User: A lone glutamate sits among the hydrophobic and polar side chains of a largely helical site on my target, a TIGR04454 family lipoprotein from Leptospira.

Target: MKKSLILALALGLFLANCKSKVYTQEECESALASTFTQIEEEAKKNPAAAPVLAGLQQGKQKMIDQCMEGKFDPNCLKNAPGIAGIMGCVKK

Starting minibinder: PSIDDIDDPDMPFIFSLLLWREIMRHGFRPLGNRLARVIGDFQESGDAARFKRELKAVFEEFEALAN

The two are predicted to dock like this:
């Protein structure tokens, strides 16, 4: 096989191996969307909460990544009623 | 689950955002404003030890108020 064909196959296999994540980006984004919206809407009402809004912008992908690694169950997060419920969705 | 039980370096920061939402849901506005300042101070200083200490104090006060 030519070297460029082998490189293309290796790249394709690497991308297919993204399934090593427990959950997909879309599943985790969907599960966290309500939480993100709630934090954003509440923080926008209160000028003292500007650091929370900035922190959420920086931390959204980190939260999604943790979910994709299986540290959060996306179905659990959608139904969590409070902080204790959300912590119960964190990997044991 | 305690903040001290979390090994992931990003989890205290993520927890602080979730805690802020819960504080505001309970209407504890002064505590919520305090936590917002704690988050902002961490974003400026990068002092993770101070952030964890201050976050723990806010969480303990929240639990006292919510009980």
């Amino acid at each position: 096989m030519k070297k460029s064909l082998i490189l293309a196959l290796a790249l394709g296999l690497f991308l297919a191996n993204c399934k090593s994540k427990v959950y997909t980006q879309e599943e985790c984004e969907s599960a966290l969307a309500s939480t993100f919206t709630q934090i954003e809407e509440e923080a926008k009402k209160n000028p003292a909460a500007a650091p929370v809004l900035a922190g959420l912008q920086q931390g959204k992908q980190k939260m999604i990544d943790q979910c994709m690694e299986g540290k959060f169950d996306p179905n659990c997060l959608k139904n969590a009623p409070g902080i204790a419920g959300i912590m119960g969705c964190v990997k044991k | 689950p305690s903040i001290d039980d979390i090994d992931d370096p990003d989890m205290p920061f993520i927890f602080s955002l979730l805690l802020w939402r819960e504080i505001m849901r309970h209407g504890f506005r002064p505590l919520g404003n305090r936590l917002a300042r704690v988050i902002g101070d961490f974003q400026e200083s990068g002092d993770a030890a101070r952030f964890k200490r201050e976050l723990k104090a806010v969480f303990e006060e929240f639990e006292a108020l919510a009980n």

Model: All structures and binding changes discussed here are predictions, not measurements.

User: Binder Ile14 touches target Met63 and Gln66, Leu17 meets target Leu56, and Ala36 grazes the patch around target Ala49. Will the target be bound less tightly after I14R, L17W and A36V?

Model: Yes, far less tightly, by prediction, with no reliable placement of the binder. Buried charge or excess bulk could be responsible.

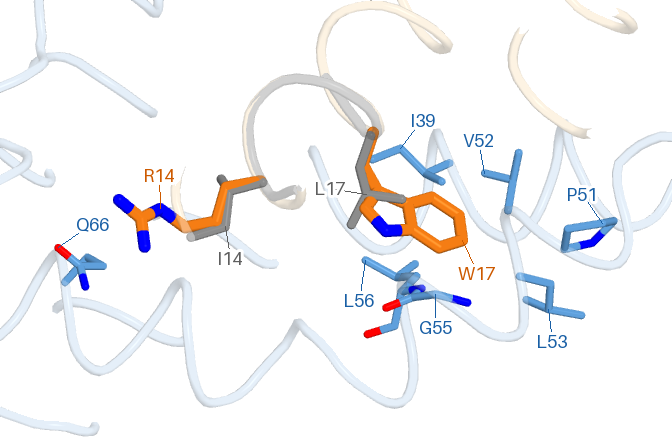
L17W and I14R overlaid on the earlier pose near target Leu56 and Gln66, with old side chains gray, new ones orange and target residues blue. The close-ups each come from a single predicted structure, whose polar contacts are dashed; the text counts only contacts that most of the models share.

User: Binder Trp20 covers target Ile39, Glu42, Ala43, Ala49 and Val52, while Gly40 brushes target Pro51. What happens with W20V and G40W?

Model: Predicted binding gets much weaker, and the docking is uncertain. Valine may leave a gap, or the added tryptophan may crowd the target.

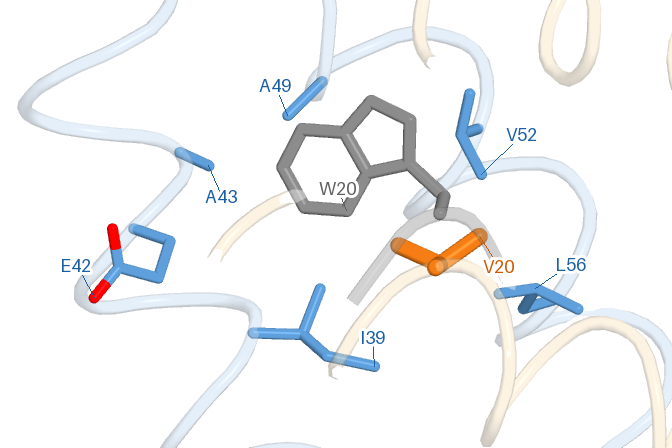
W20V near target Ile39, Glu42 and Val52.

User: Binder Leu18 touches target Ile86, Trp20 covers that same patch, and Glu54 has no lasting contact. Good or bad for binding: L18F, W20F and E54R?

Model: Good, as modelled, so this becomes the running best. Phe18 reaches target Leu32, Thr35 and Leu77 besides Ile86. Phe20 keeps target Glu42, Ala49 and Val52, and Arg54 stays unengaged. A better-filled pocket is plausible, though no replacement is isolated.

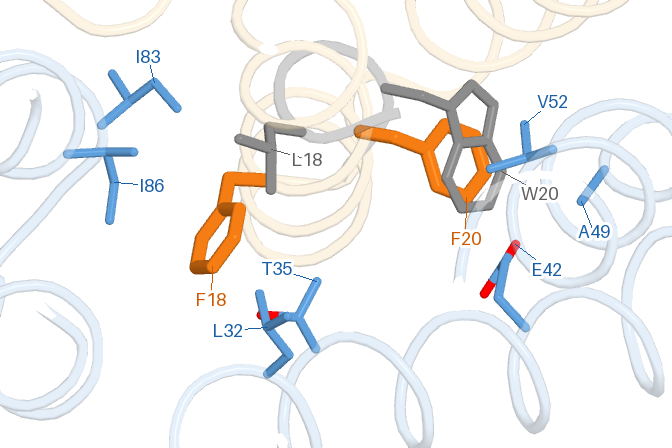
W20F and L18F near target Leu32, Thr35, Val52 and Ile86.

User: Binder Pro1 rests against target Met87. Might the P1Q mutant bind more poorly?

Model: No, it is expected to bind better, and is carried forward. Gln1 still touches Met87, while binder Phe15, Arg29 and Phe59 gain contacts with target Val90, Glu42 and Met87, respectively. The benefit may be indirect.

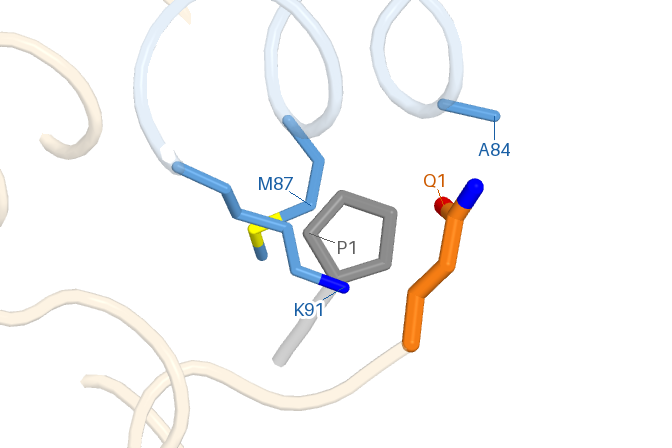
P1Q near target Met87 and Lys91, with the old binder overlaid on the new pose.

User: Binder Ser2 skims target Met87 and Lys91. Phe59 and Phe62 touch target Ile83, and Phe59 also Met87. Does a mutant with S2N, F59L and F62Y beat the running best?

Model: No, it is predicted to be far poorer. Asn2 loses touch and Leu59 scarcely reaches target Ile83, though Tyr62 holds on. Thinner hydrophobic cover may contribute.

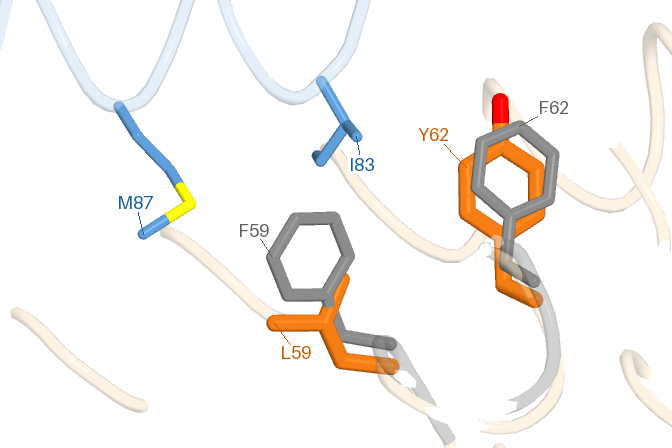
F59L and F62Y beside target Ile83 and Met87.

User: Ile6, in the binder's opening loop, lies against target Met87 and Val90. Will binding be less tight after I6L?

Model: Yes, less tight in the prediction. Leucine only grazes both residues, suggesting that side-chain branching matters even at equal size.

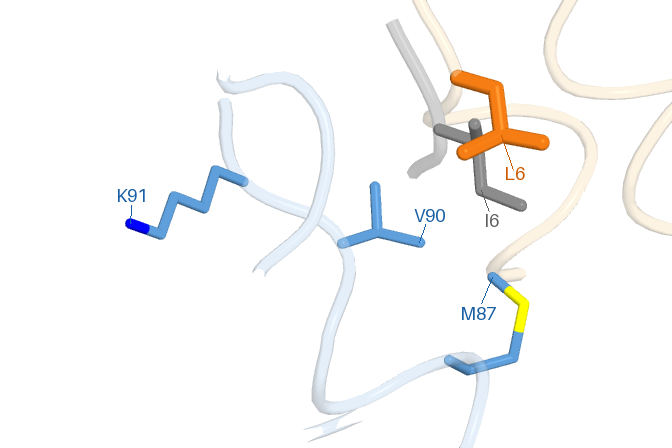
I6L beside target Met87 and Val90.

User: Phe18, in the binder's first helix, sits among target Leu32, Thr35, Leu77 and Ile86. What happens if we go with F18S?

Model: Computed binding gets far weaker. Serine makes only glancing contact with target Ile83 and Ile86, probably leaving the greasy pocket unfilled.

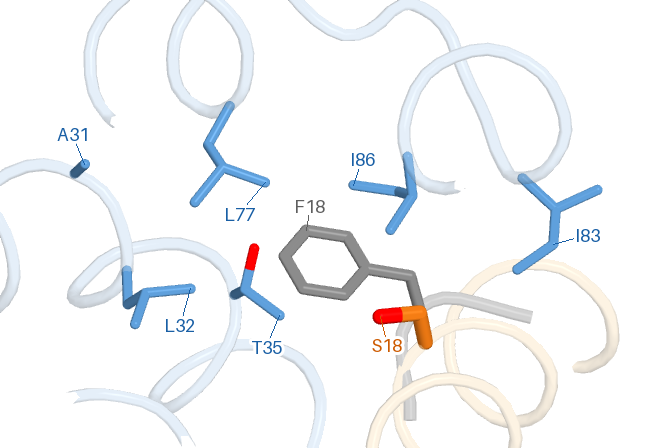
F18S among target Leu32, Thr35, Leu77 and Ile86.

User: Binder Ile6 contacts target Met87 and Val90, and Phe59 contacts target Ile83 and Met87. Good or bad: I6L with F59Y?

Model: Bad, according to the prediction. Leu6 retains only Met87, and Tyr59 only Ile83. Since I6L loses ground alone, tyrosine need not be the cause.

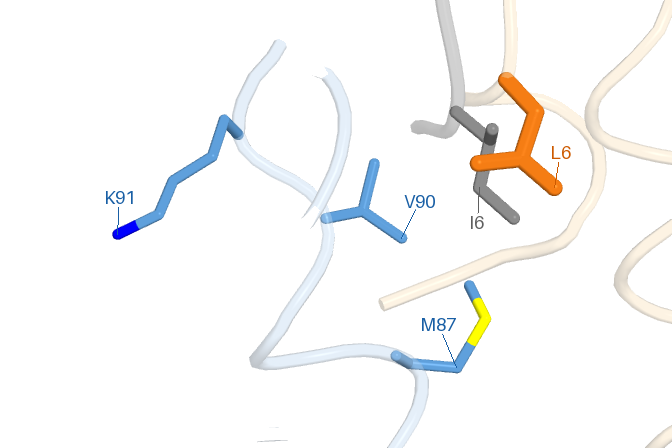
I6L near target Met87, Val90 and Lys91.

User: Gln43, in the binder's second helix, touches target Gly55 and hydrogen-bonds to Gln58. Might Q43M bind more poorly?

Model: No, similar binding is expected, and the running best stays. Methionine lies against both residues, perhaps making up for the hydrogen bond through packing.

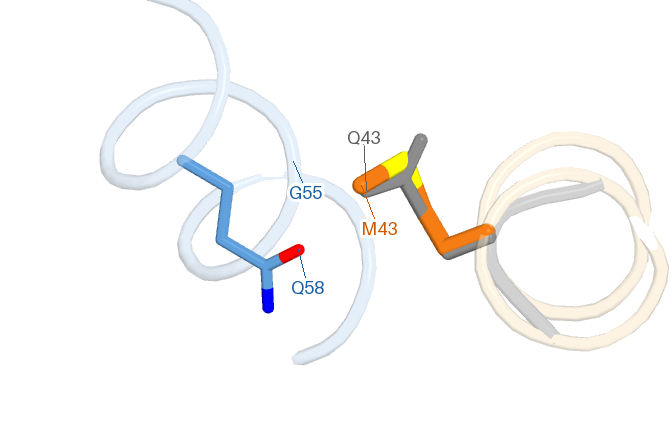
Q43M beside target Gly55 and Gln58.

User: Binder Phe15 contacts target Ile83, Ile86, Met87 and Val90. Phe20 meets target Glu42, Ala49 and Val52, and Arg21 hydrogen-bonds to target Thr35. Is the F15E, F20E and R21K version a better binder?

Model: No, it is computed to be much poorer, without a trustworthy bound arrangement. Glutamates probably suit these hydrophobic patches badly, and Glu20 could also repel target Glu42.

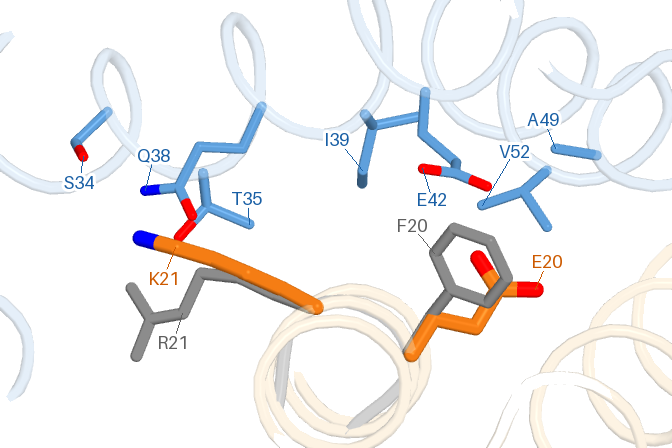
R21K and F20E overlaid on the earlier pose near target Thr35, Gln38 and Glu42.

User: Binder Met24 leans on target Glu42, Arg25 hydrogen-bonds to target Gln38, and Ala36 skims the target's Ala49 patch. Will binding loosen after M24R, R25H and A36T?

Model: Yes, greatly, in the model. Arg24 forms a salt bridge with Glu42 and Thr36 hydrogen-bonds to the target's Ala48 backbone, but His25 disengages and hydrophobic contacts disappear elsewhere. The new polar bonds may not repay those losses.

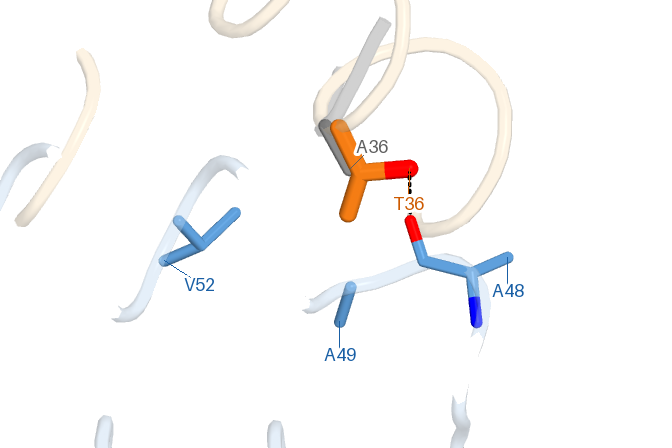
A36T beside target Ala48, Ala49 and Val52.

User: Binder Phe20 sits by target Val52, Arg25 bonds to target Gln38, and Phe59 touches target Ile83 and Met87. What happens with F20W, R25Q and F59Y?

Model: Predicted binding weakens. Trp20 adds target Ile39 and Ala43, Gln25 keeps the hydrogen bond, and Tyr59 loses Met87. Binder Phe13, Phe15 and Leu17 also shed contacts, so the helix may sit less snugly.

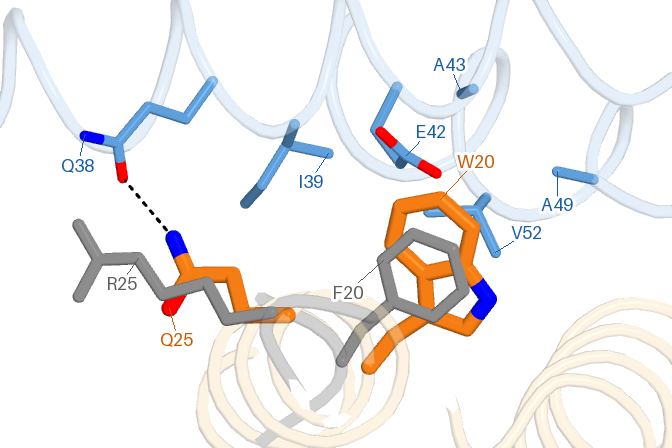
F20W and R25Q near target Gln38, Ile39 and Glu42.

User: Binder Met24 lies along target Glu42. Good or bad for binding: M24N?

Model: Very bad, as predicted. Asn24 still touches Glu42, but binder Phe13, Phe15 and Leu17 lose target Met63, Val90 and Ile39, respectively. Methionine's long, flexible, uncharged chain may help seat the helix.

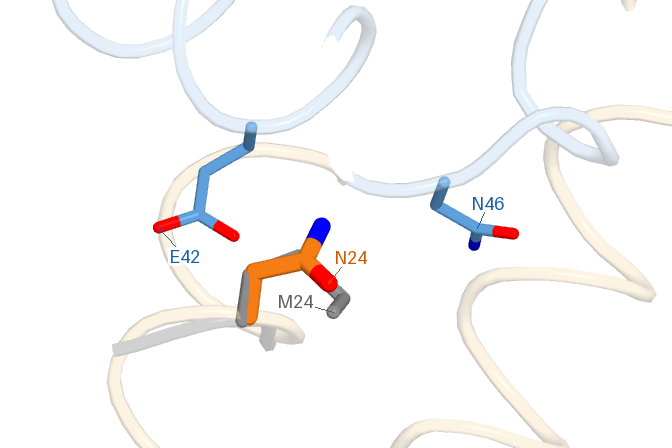
M24N near target Glu42 and Asn46.

User: Binder Gln1 touches target Met87, Phe20 the target's Val52 patch, and Gln43 target Gly55 and Gln58. Might Q1P, F20W and Q43P together bind more poorly?

Model: Yes, far poorer binding is expected. Pro1 keeps Met87 and Trp20 spreads wider, but Pro43 hardly reaches Gln58. Proline may distort the second helix, and Q1P undoes an earlier gain.

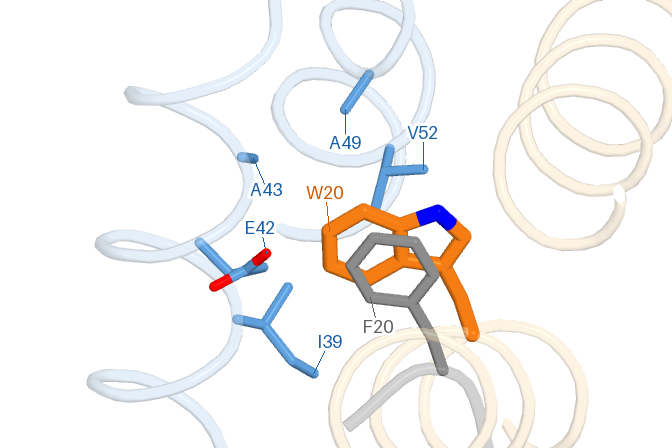
F20W near target Ile39, Ala43 and Val52.

User: Binder Phe13 touches target Gly55 and Met63, while Met24 and Arg25 meet target Glu42 and Gln38. Does a mutant with F13E, M24L and R25A outdo the running best?

Model: No, its modelled binding is much poorer. Glu13 forms a salt bridge with target Lys62 and Leu24 keeps Glu42, but Ala25 has no steady partner. The charge pair seemingly cannot offset the lost packing and hydrogen bonds.

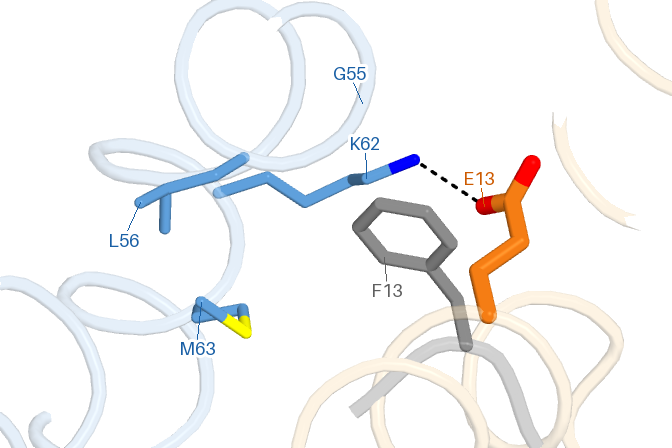
F13E near target Gly55, Lys62 and Met63.

User: Binder Pro12 and Ala66, in the first and third helices, make no lasting target contact. Will binding be less tight after P12L and A66Q?

Model: No, it is predicted to be tighter, making this the running best. Neither new residue engages the target, and binder Asp8 loses its salt bridge to target Lys71, so contacts do not explain the gain. Removing proline might steady the first helix.

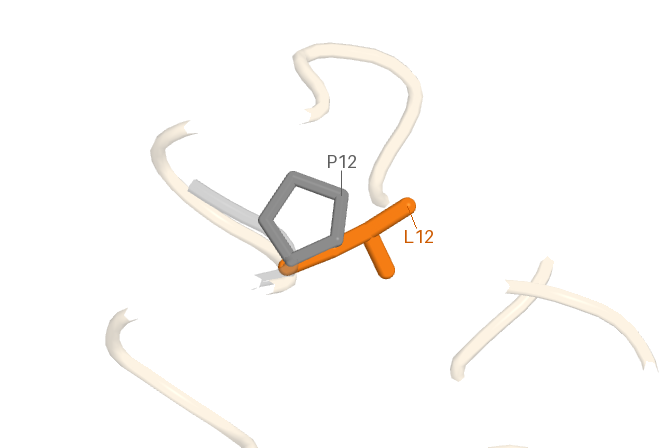
P12L, with no target residue near enough to draw.

User: Phe59, in the binder's third helix, rests on target Ile83 and Met87. What happens with F59Y alone?

Model: Predicted binding is roughly unchanged, so phenylalanine stays. Tyrosine keeps both contacts here, suggesting there is room for its hydroxyl.

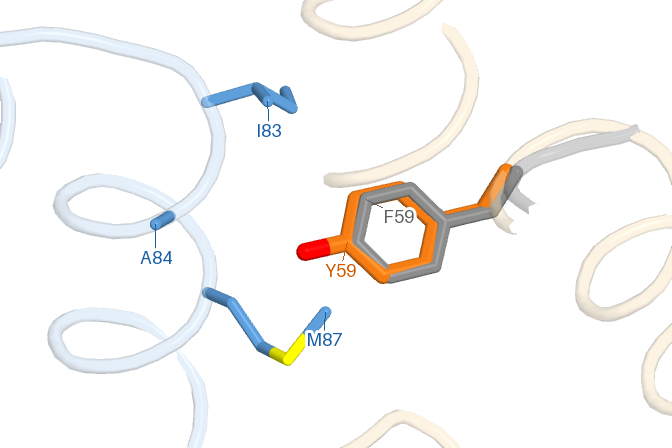
F59Y beside target Ile83, Ala84 and Met87.

User: Binder Ile14 touches target Met63 and Phe72, and Phe20 now covers target Ile39, Glu42, Ala49 and Val52. Good or bad: I14V with F20I?

Model: Very bad, by prediction. Val14 keeps its partners and adds target Val90, while Ile20 loses Glu42 and Ala49. The missing ring may matter, but valine could share the blame.

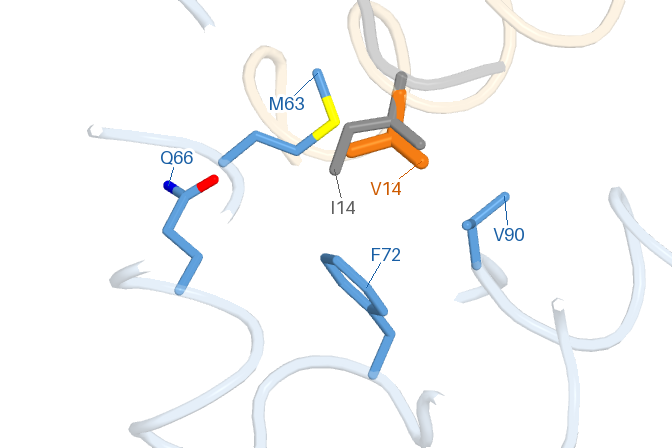
I14V near target Met63, Phe72 and Val90.

User: Binder Leu19 touches target Ile83, and Ile14 has the same partners as before. Might I14V with L19N bind more poorly?

Model: Yes, much poorer binding is expected. Val14 retains target Met63 and Phe72, while Asn19 only brushes Ile83. A polar amide probably suits that greasy surface badly, although neither replacement is tested alone.

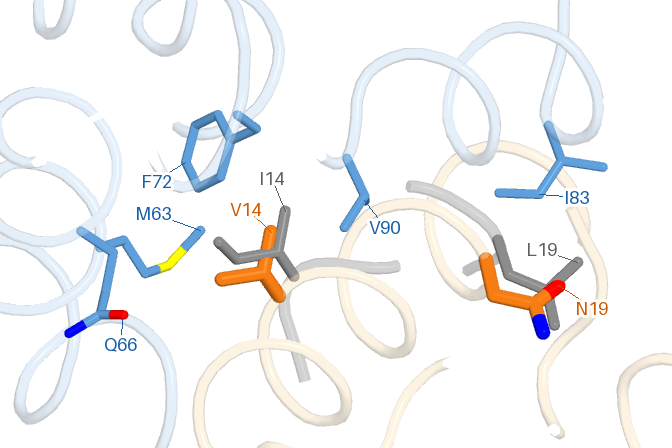
I14V and L19N near target Met63, Phe72 and Ile83.

User: Which design is best overall?

Model: The one carrying P1Q, P12L, L18F, W20F, E54R and A66Q. It is predicted to bind far better than the start, with a confidently modelled interface.

Its sequence: QSIDDIDDPDMLFIFSLFLFREIMRHGFRPLGNRLARVIGDFQESGDAARFKRRLKAVFEEFEALQN

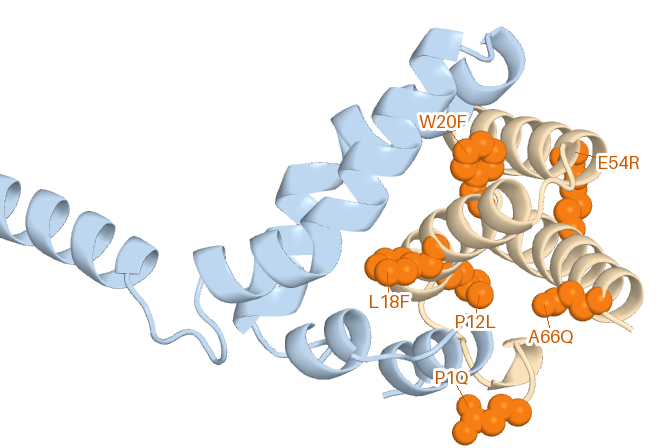
The whole final complex, with the target pale blue, the binder pale orange and side chains that differ from the start as orange spheres.

User: What does this target want from a binder?

Model: The predictions favor a hydrophobic first helix. Phe18 fills the pocket between target Leu32, Thr35, Leu77 and Ile86, and Phe20 covers target Ile39, Ala49 and Val52. Binder Phe13, Ile14 and Leu17 gather around target Met63. Binder Ile6, Phe15, Leu19, Phe62 and either phenylalanine or tyrosine at 59 cover the target stretch from Ile83 to Val90. Glutamine is preferred to proline at the binder's first position.

Around that core, the target's lone site glutamate, Glu42, takes packing from binder Met24 and a salt bridge from Arg29. Binder Arg21 and Arg25 hydrogen-bond to target Thr35 and Gln38, while Asp5 and Asp10 pair with target Lys91 and Lys62. Binder position 43 accepts glutamine or methionine.

The predictions argue most directly against serine at binder position 18, asparagine at 24 and leucine at 6. Less directly, the combined mutants suggest avoiding proline within helices, smaller or charged side chains in the hydrophobic core, and salt bridges gained at the expense of packing.